# Editing an antibody Fv against a bacterial transposase

The target was a bacterial IS3/IS911 family transposase, possibly a single domain of it.

Target sequence: MKRKWDARTKARIVLEGLMGGCVNEICRNHELRPGLYYKWRGHFLEHCHLIFEEQPRAPSQSDLAVENEKLKRLVGELTLELNKGGSLR

Starting Fv (heavy chain H: and light chain L:, each numbered sequentially; target residues take no prefix): VH: QVQLVQSGAEVKKPGASVKVSCKASGYNFLLRSMNWVRQAPRQGLEWMGMIFLIDGETRYAQKFKDRVTMTRDTSTSTVYMELSSLRSEDTAVYYCARLSIGLSGSNGGDYWGQGTLVTVSS VL: DIVMTQTPLSLSVTPGQPASISCRSSESLEDEDGEMSLYWYLHKPGQPPQLLIYLATKQESGVPDRFSGSGSGTDFTLKISRVEAEDVGVYYCMQTVGESITFGGGTKVEIK

Here is the predicted structure of the unmutated complex.
């Protein structure tokens, strides 16, 4: 039985590793294999700049447009969490 | 155009080290990772490891982890793979590759360097 | 590491005839997102490896339609509907879900 991962959870897991967490422990704790973790990490790093682009999404009424808006909000929330965590040095 | 250009062939003695370079162009170097794959004569493809270029974090195959070091120079968009304590069985063609591993689609395509022959002989 | 087993080790095919290559993995290649993290490569002498199929079934851009992938879980197949002279080389499956990326042992395809 496979687990369905929401975008917020994927981003949080990636951030755990980027902020210095041990990838093997992260994968063990979240019951995922390292290959999928690194796939998420790669995707995040490749596309994270998109949250700073001014281009609005196309004005679409499809279910896909709604899903895109949810993802944009999630990235914004995770960016705020990262900034708060980054102040602890 | 994405291009990966590797350094030239090398001949080494057992016990020496080799450092192969891979210069990338045609895409945002820091946003992708780079993999190293080798093929010994009469043998299959073998993944050695990878490096994330934004922060230099590496992931090595268990077989090579004690002998391989992957680094990058962000100012020249170049990745390096160094293999130490060379043995005759390390004779192989070494490739750098930007693999199309992603969440959807082929993630901008699969690109390989031309390969670098490393010969280890005594 | 996930062991990838290819069969057959070699094929000799009459031009224009189909060919089929099997890849079996020691663990399911369905990742925890439900995607099949399985790739097919062709390695021709004197050239770098070339990606043919990604995510088990999807054809890479520029690859002829005669190449198709199928399978799930631990059993995967690459099919060439009509083998041509340019298809000669060694075919590899590759998985990306494990701790390390691993390749199958290869299947050499030759023309009779």
């Amino acid at each position: 039985m496979k687990r369905k991962w929401d975008a917020r959870t994927k981003a949080r897991i990636v951030l755990e590793g980027l902020m210095g967490g041990c990838v093997n422990e992260i994968c063990r704790n979240h019951e995922l294999r390292p290959g999928l973790y690194y796939k998420w990490r790669g995707h995040f790093l490749e596309h994270c700049h998109l949250i700073f682009e001014e281009q609005p999404r196309a004005p679409s009424q499809s279910d896909l447009a709604v899903e895109n808006e949810k993802l944009k909000r999630l990235v914004g929330e995770l960016t705020l969490e990262l900034n708060k965590g980054g102040s602890l040095r | 155009q994405v291009q990966l250009v590797q350094s030239g062939a090398e001949v080494k003695k057992p016990g020496a080290s080799v450092k192969v370079s891979c210069k990338a162009s045609g895409y945002n170097f820091l946003l992708r990772s780079m993999n190293w794959v080798r093929q010994a004569p009469r043998q299959g493809l073998e993944w050695m490891g990878m490096i994330f270029l934004i922060d230099g974090e590496t992931r090595y195959a268990q077989k090579f982890k004690d002998r391989v070091t992957m680094t990058r120079d962000t100012s020249t968009s170049t990745v390096y793979m160094e293999l130490s304590s060379l043995r005759s069985e390390d004779t192989a063609v070494y490739y750098c590759a930007r693999l199309s591993i992603g969440l959807s689609g082929s993630n901008g395509g699969d690109y390989w360097g031309q390969g670098t022959l490393v010969t280890v002989s005594s | 590491d996930i062991v990838m087993t290819q069969t057959p080790l070699s094929l000799s095919v009459t031009p224009g005839q189909p060919a089929s290559i099997s890849c079996r993995s020691s663990e399911s290649l369905e990742d925890e997102d439900g995607e099949m993290s399985l790739y097919w490569y062709l390695h021709k002498p004197g050239q770098p490896p070339q990606l043919l199929i990604y995510l088990a079934t999807k054809q890479e851009s520029g690859v002829p339609d005669r190449f198709s992938g199928s399978g799930s879980g631990t059993d995967f197949t690459l099919k060439i509907s009509r083998v041509e002279a340019e298809d000669v080389g060694v075919y590899y499956c590759m998985q990306t879900v494990g701790e390390s990326i691993t390749f199958g042992g290869g299947t050499k395809v030759e023309i009779k």

All structures and binding outcomes here are computational predictions, not assay results.

## Trial 1: H:Asp55→Trp and L:Asp33→Ile

Modeling suggested that H:Asp55→Trp with L:Asp33→Ile loosened binding relative to the starting design. H:Asp55, in CDR-H2, had formed a salt bridge with the target's Arg41. L:Asp33, in CDR-L1, had paired with Lys10, packed against Leu36 and hydrogen-bonded to Trp40. Neither hydrophobic replacement can form a salt bridge, but the variant could not be placed reliably on the target, so its contacts remained unknown.

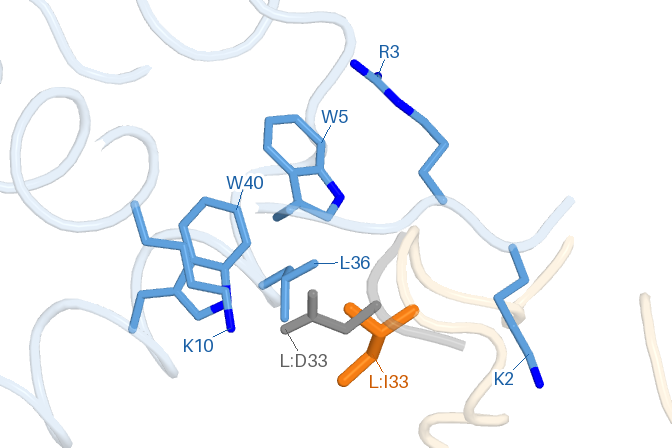
L:Asp33→Ile, with the old side chain gray, the new one orange, and target residues including Lys10, Leu36 and Trp40 blue. Throughout, dashed lines are the polar contacts of just the one model drawn; the text counts only contacts that most of the models share.

## Trial 2: H:Leu31→Lys and H:Gly102→Tyr

Under H:Leu31→Lys and H:Gly102→Tyr, predicted affinity went up. In CDR-H3, glycine had offered only a backbone hydrogen bond to Lys39, whereas tyrosine packed against Gly35 and Tyr38. A helical glycine such as Gly35 leaves room for a ring, which may explain the gain. H:31, in CDR-H1, stayed peripheral, and neighboring H:Arg32 lost its salt bridge to Glu46. Both edits were carried forward.

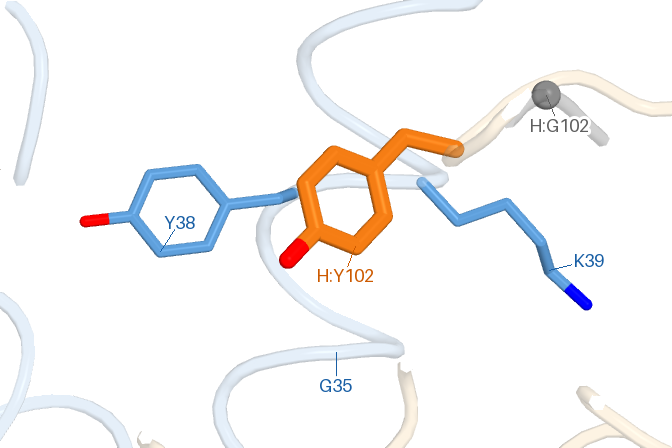
H:Gly102→Tyr beside Gly35, Tyr38 and Lys39, with the old binder overlaid on the new pose.

## Trial 3: H:Arg59→Thr and L:Gly98→Phe

The predicted effect of H:Arg59→Thr and L:Gly98→Phe on affinity was detrimental. The long arginine in CDR-H2 had lain against Tyr38, which threonine hardly reached. In CDR-L3, phenylalanine packed against Arg33 where glycine had made little contact, but L:Glu27 lost its salt bridge to that residue. The new packing may have displaced a more useful charge pair.

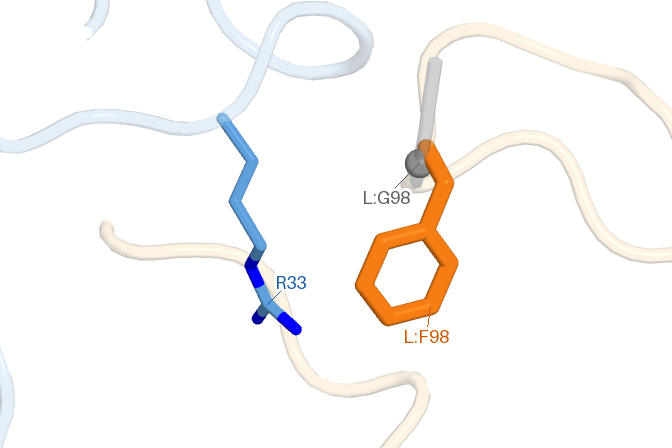
L:Gly98→Phe beside the target's Arg33.

## Trial 4: H:Arg59→Lys and L:Asp31→Tyr

The variant with H:Arg59→Lys and L:Asp31→Tyr was predicted to engage the target less strongly than the best design so far. Lysine preserved the packing against Tyr38. In CDR-L1, tyrosine covered Gly35, Leu36 and Lys39 but gave up aspartate's salt bridge to Lys39. Nearby L:Asp33 also lost Lys10, Leu36 and Trp40, suggesting that the ring disturbed the loop.

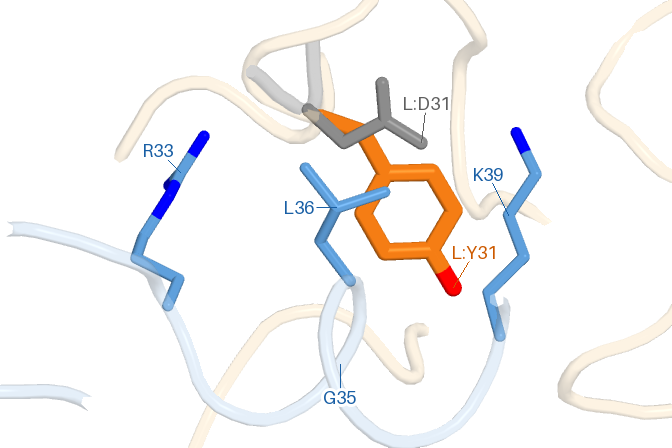
L:Asp31→Tyr among Arg33, Gly35, Leu36 and Lys39.

## Trial 5: L:Glu30→Asp and L:Asp33→Asn

When evaluated, L:Glu30→Asp with L:Asp33→Asn hurt predicted binding. L:30 kept its backbone hydrogen bond to the target's Arg33. L:Asn33 still touched Leu36 but lost the Lys10 salt bridge and Trp40 hydrogen bond. Because asparagine is nearly the size of aspartate, this pointed toward a need for charge, although the edit was not tested alone.

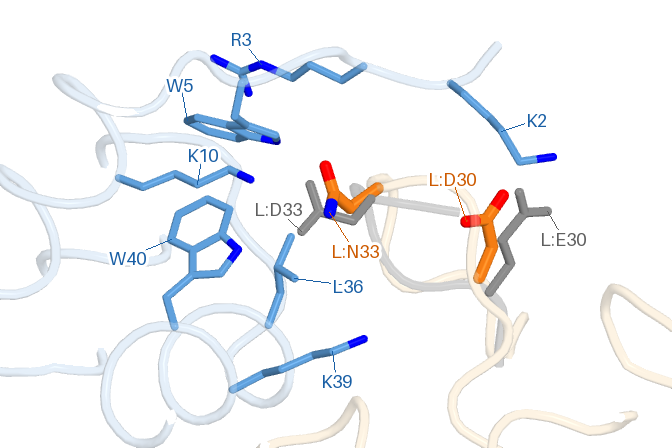
L:Asp33→Asn and L:Glu30→Asp with Lys2, Lys10, Leu36 and Trp40.

## Trial 6: H:Glu57→Met and L:Thr96→Tyr

The modeled complex suggested that H:Glu57→Met with L:Thr96→Tyr loosened binding. The CDR-H2 glutamate had hydrogen-bonded to Tyr38 and paired with Arg41; methionine merely rested against Tyr38. In CDR-L3, threonine had grazed Gly35, while tyrosine packed against Gly35 and Lys39 and added a backbone hydrogen bond. However, L:Glu35 lost its Lys39 salt bridge. The added packing apparently did not repay the lost polar contacts.

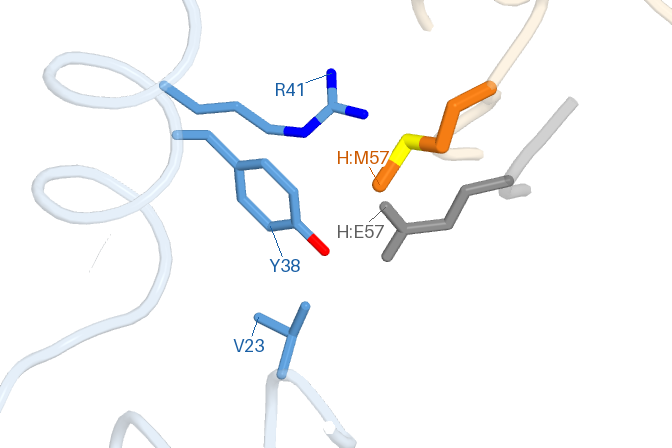
H:Glu57→Met near Val23, Tyr38 and Arg41.

## Trial 7: L:Asp31→Glu and L:Asp33→Trp

Under L:Asp31→Glu and L:Asp33→Trp, computed affinity went down. Glutamate at L:31 reproduced the Leu36 packing and Lys39 salt bridge. Tryptophan lay against Lys4, abandoning aspartate's contacts with Lys10, Leu36 and Trp40. The bulky, neutral ring therefore seemed the likelier cause.

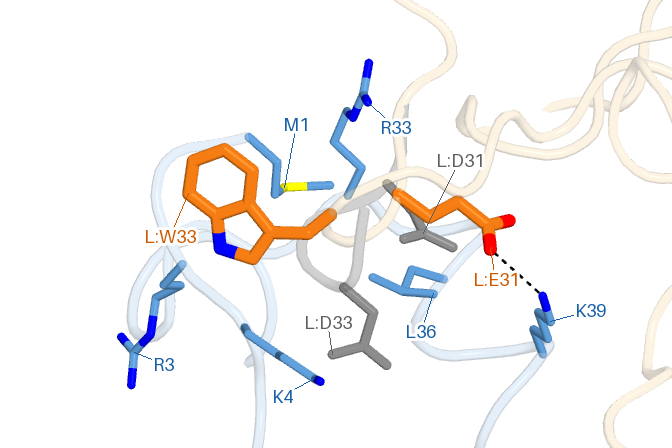
L:Asp33→Trp and L:Asp31→Glu near Lys4, Leu36 and Lys39, with the old binder overlaid on the new pose.

## Trial 8: L:Thr96→His and L:Val97→Thr

The expected effect of L:Thr96→His and L:Val97→Thr on affinity was unfavorable. L:His96 gained a backbone hydrogen bond to Lys39, but L:Thr97 lost valine's packing against Arg33 and its main-chain hydrogen bond with Gly35. The binder shifted, and H:Glu57 and H:Arg59 lost their hold on the Tyr38 and Arg41 patch. This stretch of CDR-L3 may help position the whole Fv.

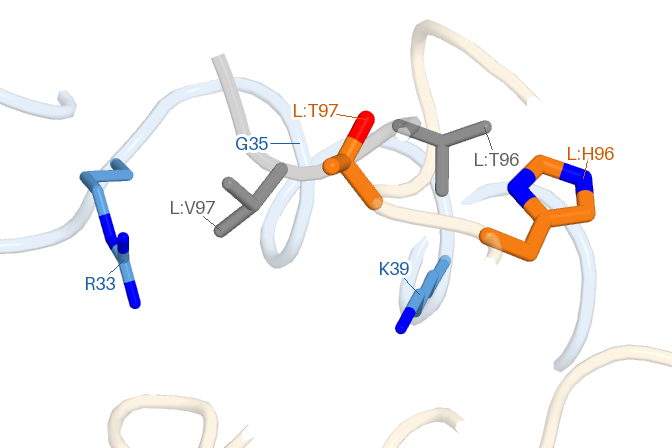
L:Val97→Thr and L:Thr96→His beside Arg33, Gly35 and Lys39.

## Trial 9: H:Asp55→Trp and H:Tyr102→Gln

The variant with H:Asp55→Trp and H:Tyr102→Gln was predicted to bind far less strongly than the best design so far. Tryptophan exchanged the Arg41 salt bridge for packing against Leu18 and Leu88. Glutamine only brushed Lys39, giving up tyrosine's contacts with Gly35 and Tyr38. Losing that ring was plausibly costly, though H:Trp55 had also featured in the first trial's setback.

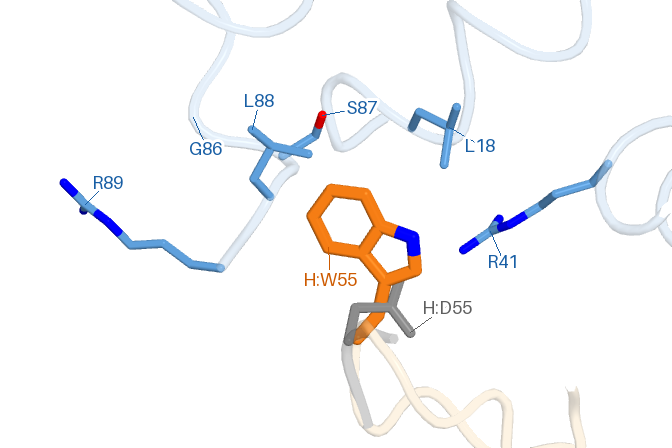
H:Asp55→Trp with Leu18, Arg41 and Leu88.

## Trial 10: L:Glu32→Asp and L:Gly98→Ile

On evaluation, L:Glu32→Asp with L:Gly98→Ile hurt predicted binding badly. The shorter acid kept Leu36 and gained a main-chain hydrogen bond with Arg3, but lost Leu32 and the hydrogen bond to Arg33's backbone. Its neighbor L:Asp33 lost the Lys10 salt bridge. Isoleucine, like glycine before it, scarcely met the target. Glutamate's reach may have mattered, as may glycine's flexibility.

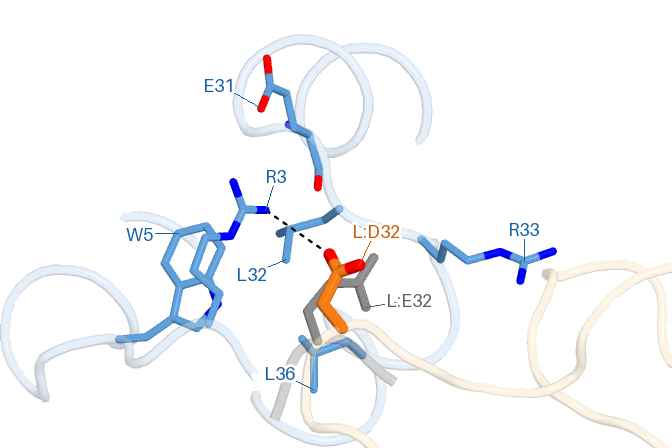
L:Glu32→Asp among Arg3, Leu32, Arg33 and Leu36.

## Trial 11: H:Glu57→Arg and H:Ser104→Ile

The model suggested that H:Glu57→Arg with H:Ser104→Ile left binding about unchanged. Arginine gave up Tyr38 and the like-charged Arg41, instead hydrogen-bonding to the backbones of Gly17 and Gly21. In CDR-H3, isoleucine packed against Lys39 and His43, where serine had lacked a steady partner. L:Asp33 lost its bonds to Lys10 and Trp40. Gains and losses may have canceled, and neither edit was kept.

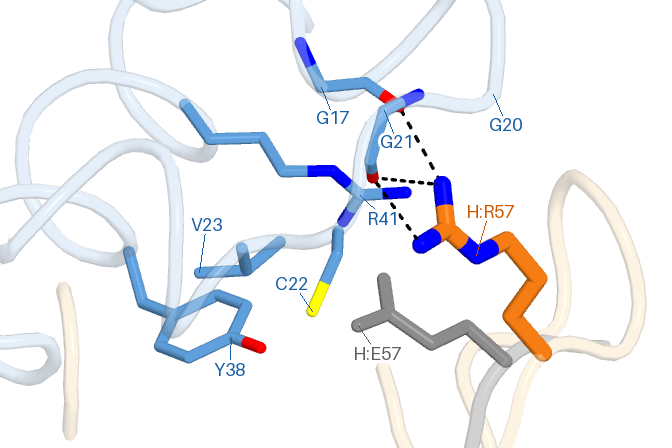
H:Glu57→Arg with Gly17, Gly20, Gly21, Tyr38 and Arg41.

## Trial 12: H:Arg59→Leu and H:Tyr102→Glu

Under H:Arg59→Leu and H:Tyr102→Glu, predicted affinity fell sharply. Both original side chains had packed against Tyr38. Leucine found no stable contact, and glutamate made only a main-chain hydrogen bond with His43. Uncovering the target's aromatic ring probably drove the loss, though the edits' shares could not be separated.

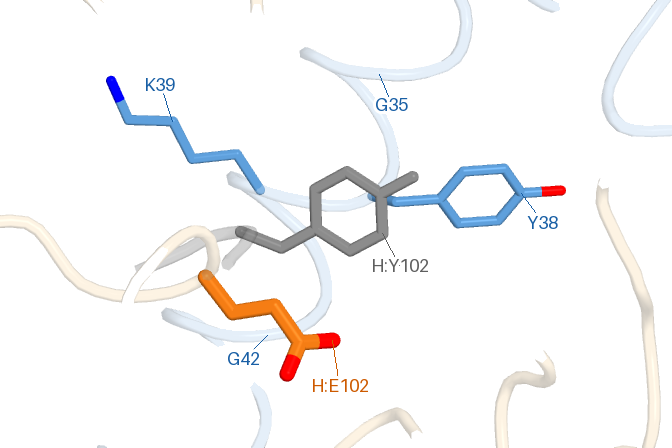
H:Tyr102→Glu beside Gly35, Tyr38, Lys39 and Gly42.

## Trial 13: H:Ile54→Leu and L:Asp33→Glu

The computed effect of H:Ile54→Leu and L:Asp33→Glu on affinity was beneficial. In CDR-H2, leucine settled against Leu45, which isoleucine had only grazed. Glutamate kept aspartate's contacts, added packing against Trp5 and Trp40, and formed a salt bridge with Lys39. Its extra methylene apparently let the same charge reach both Lys10 and Lys39. Although H:Glu57 lost its Arg41 salt bridge, both edits were carried forward.

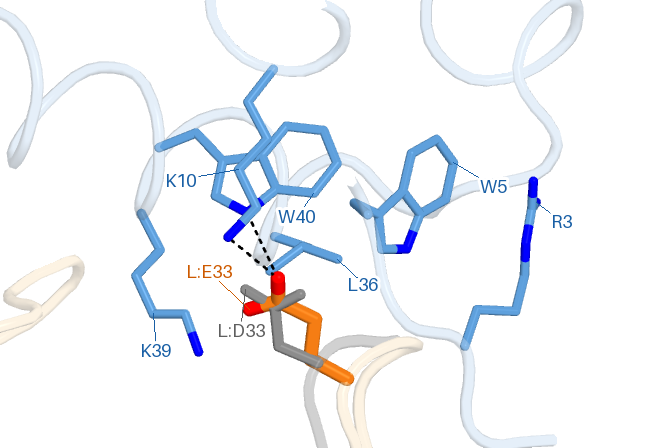
L:Asp33→Glu among Trp5, Lys10, Leu36, Lys39 and Trp40.

## Trial 14: H:Phe52→Trp and H:Asp55→Gly

The variant with H:Phe52→Trp and H:Asp55→Gly was predicted to engage the target more strongly than the best design so far. The larger CDR-H2 ring retained Tyr38 and Arg41 and reached Leu45, which H:Leu54 released. Glycine made no lasting contact, but H:Glu57 took over the Arg41 salt bridge, and H:Met50 now packed against Tyr38. Glycine may have helped the loop accommodate tryptophan. Both edits were kept.

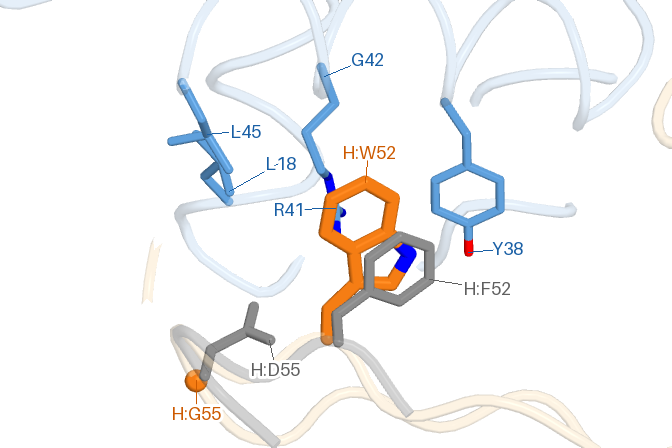
H:Phe52→Trp and H:Asp55→Gly near Tyr38, Arg41 and Leu45.

## Trial 15: L:Glu27→Trp and L:Glu33→Val

Binding was computed for L:Glu27→Trp with L:Glu33→Val, which hurt it severely. The CDR-L1 glutamate at L:27 had paired with the target's Arg33, which tryptophan merely skimmed. Valine retained only Leu36, losing Trp5, Lys10, Lys39 and Trp40. Both edits removed acids facing basic residues, a likely reason for so large a drop.

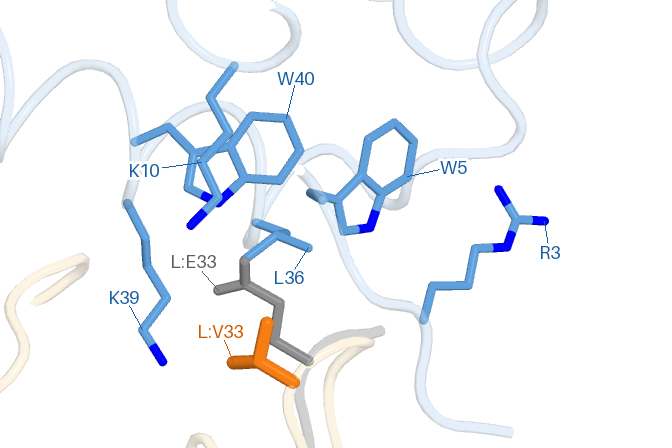
L:Glu33→Val with Trp5, Lys10, Leu36, Lys39 and Trp40.

## Trial 16: L:Glu27→Asn and L:Glu99→Ile

The modeled complex indicated that L:Glu27→Asn with L:Glu99→Ile weakened binding. Neutral asparagine could not maintain the Arg33 salt bridge. In CDR-L3, isoleucine traded a hydrogen bond to Asn24 for packing against Pro34, while H:Met50 and H:Arg59 lost some of their hold on Tyr38. Nonpolar contact again seemed insufficient compensation.

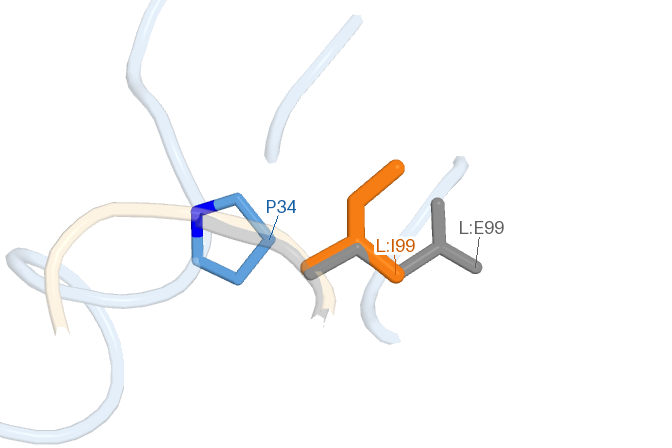
L:Glu99→Ile beside Pro34, with the old binder overlaid on the new pose.

## Trial 17: H:Arg59→Tyr and H:Tyr102→Trp

Under H:Arg59→Tyr and H:Tyr102→Trp, expected affinity went down. H:Tyr59 still packed against Tyr38 but lacked arginine's hydrogen bonds to Asn24 and Tyr38. Tryptophan kept Tyr38 and added Gly35, while L:Glu33 lost its Lys39 salt bridge. With packing at both edited positions preserved, the missing polar contacts offered the likelier explanation.

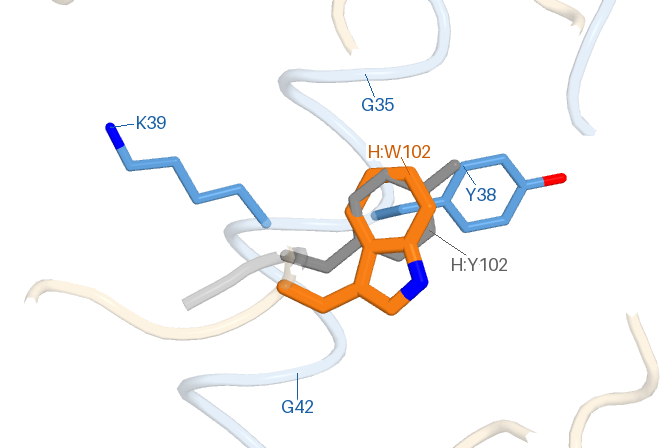
H:Tyr102→Trp beside Gly35, Tyr38, Lys39 and Gly42.

## The final design

The best design overall came from trial 14 and was predicted to bind far better than the start, with a confidently modeled interface. It carried H:Leu31→Lys, H:Phe52→Trp, H:Ile54→Leu, H:Asp55→Gly, H:Gly102→Tyr and L:Asp33→Glu.

Final sequence: VH: QVQLVQSGAEVKKPGASVKVSCKASGYNFLKRSMNWVRQAPRQGLEWMGMIWLLGGETRYAQKFKDRVTMTRDTSTSTVYMELSSLRSEDTAVYYCARLSIYLSGSNGGDYWGQGTLVTVSS VL: DIVMTQTPLSLSVTPGQPASISCRSSESLEDEEGEMSLYWYLHKPGQPPQLLIYLATKQESGVPDRFSGSGSGTDFTLKISRVEAEDVGVYYCMQTVGESITFGGGTKVEIK

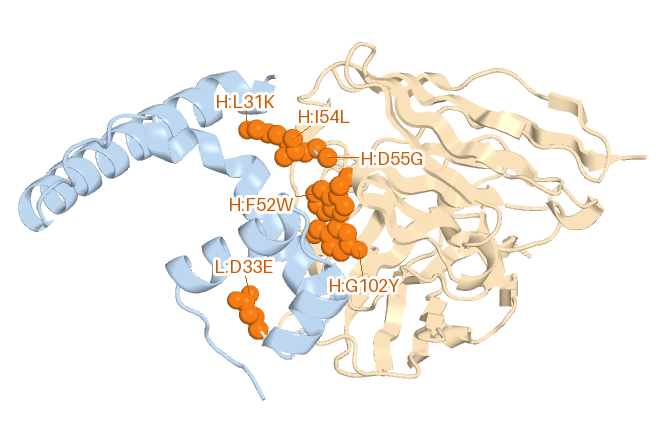
The final complex, with the target pale blue, the binder pale orange and the changed side chains as orange spheres.

## What this target wants from a binder

Because edits came in pairs, preferences at single positions remain inferences. The predictions favored an acidic CDR-L1 against the target's basic residues: L:Glu27 and L:Glu32 facing Arg33, L:Asp31 and L:Glu35 facing Lys39, and L:Glu33 reaching Lys10, Lys39 and Trp40. Nearby, they favored keeping L:Val97 against Arg33 and Gly35, and glycine at L:98.

In the heavy chain, they favored aromatic packing along the helix bearing Tyr38, Arg41 and Leu45, with tryptophan at H:52, accompanied by glycine at H:55, and tyrosine at H:102. H:Arg59 supplied both packing and hydrogen bonds, and every variant replacing it fared worse. H:Glu57 paired with Arg41 but appeared more negotiable.

The predictions argued against neutral residues at L:27 or L:33, shortening L:Glu32, bulk at L:98 or H:55, and flexible polar side chains at H:102. Trading a salt bridge for hydrophobic contact at the same position generally went with weaker predicted binding.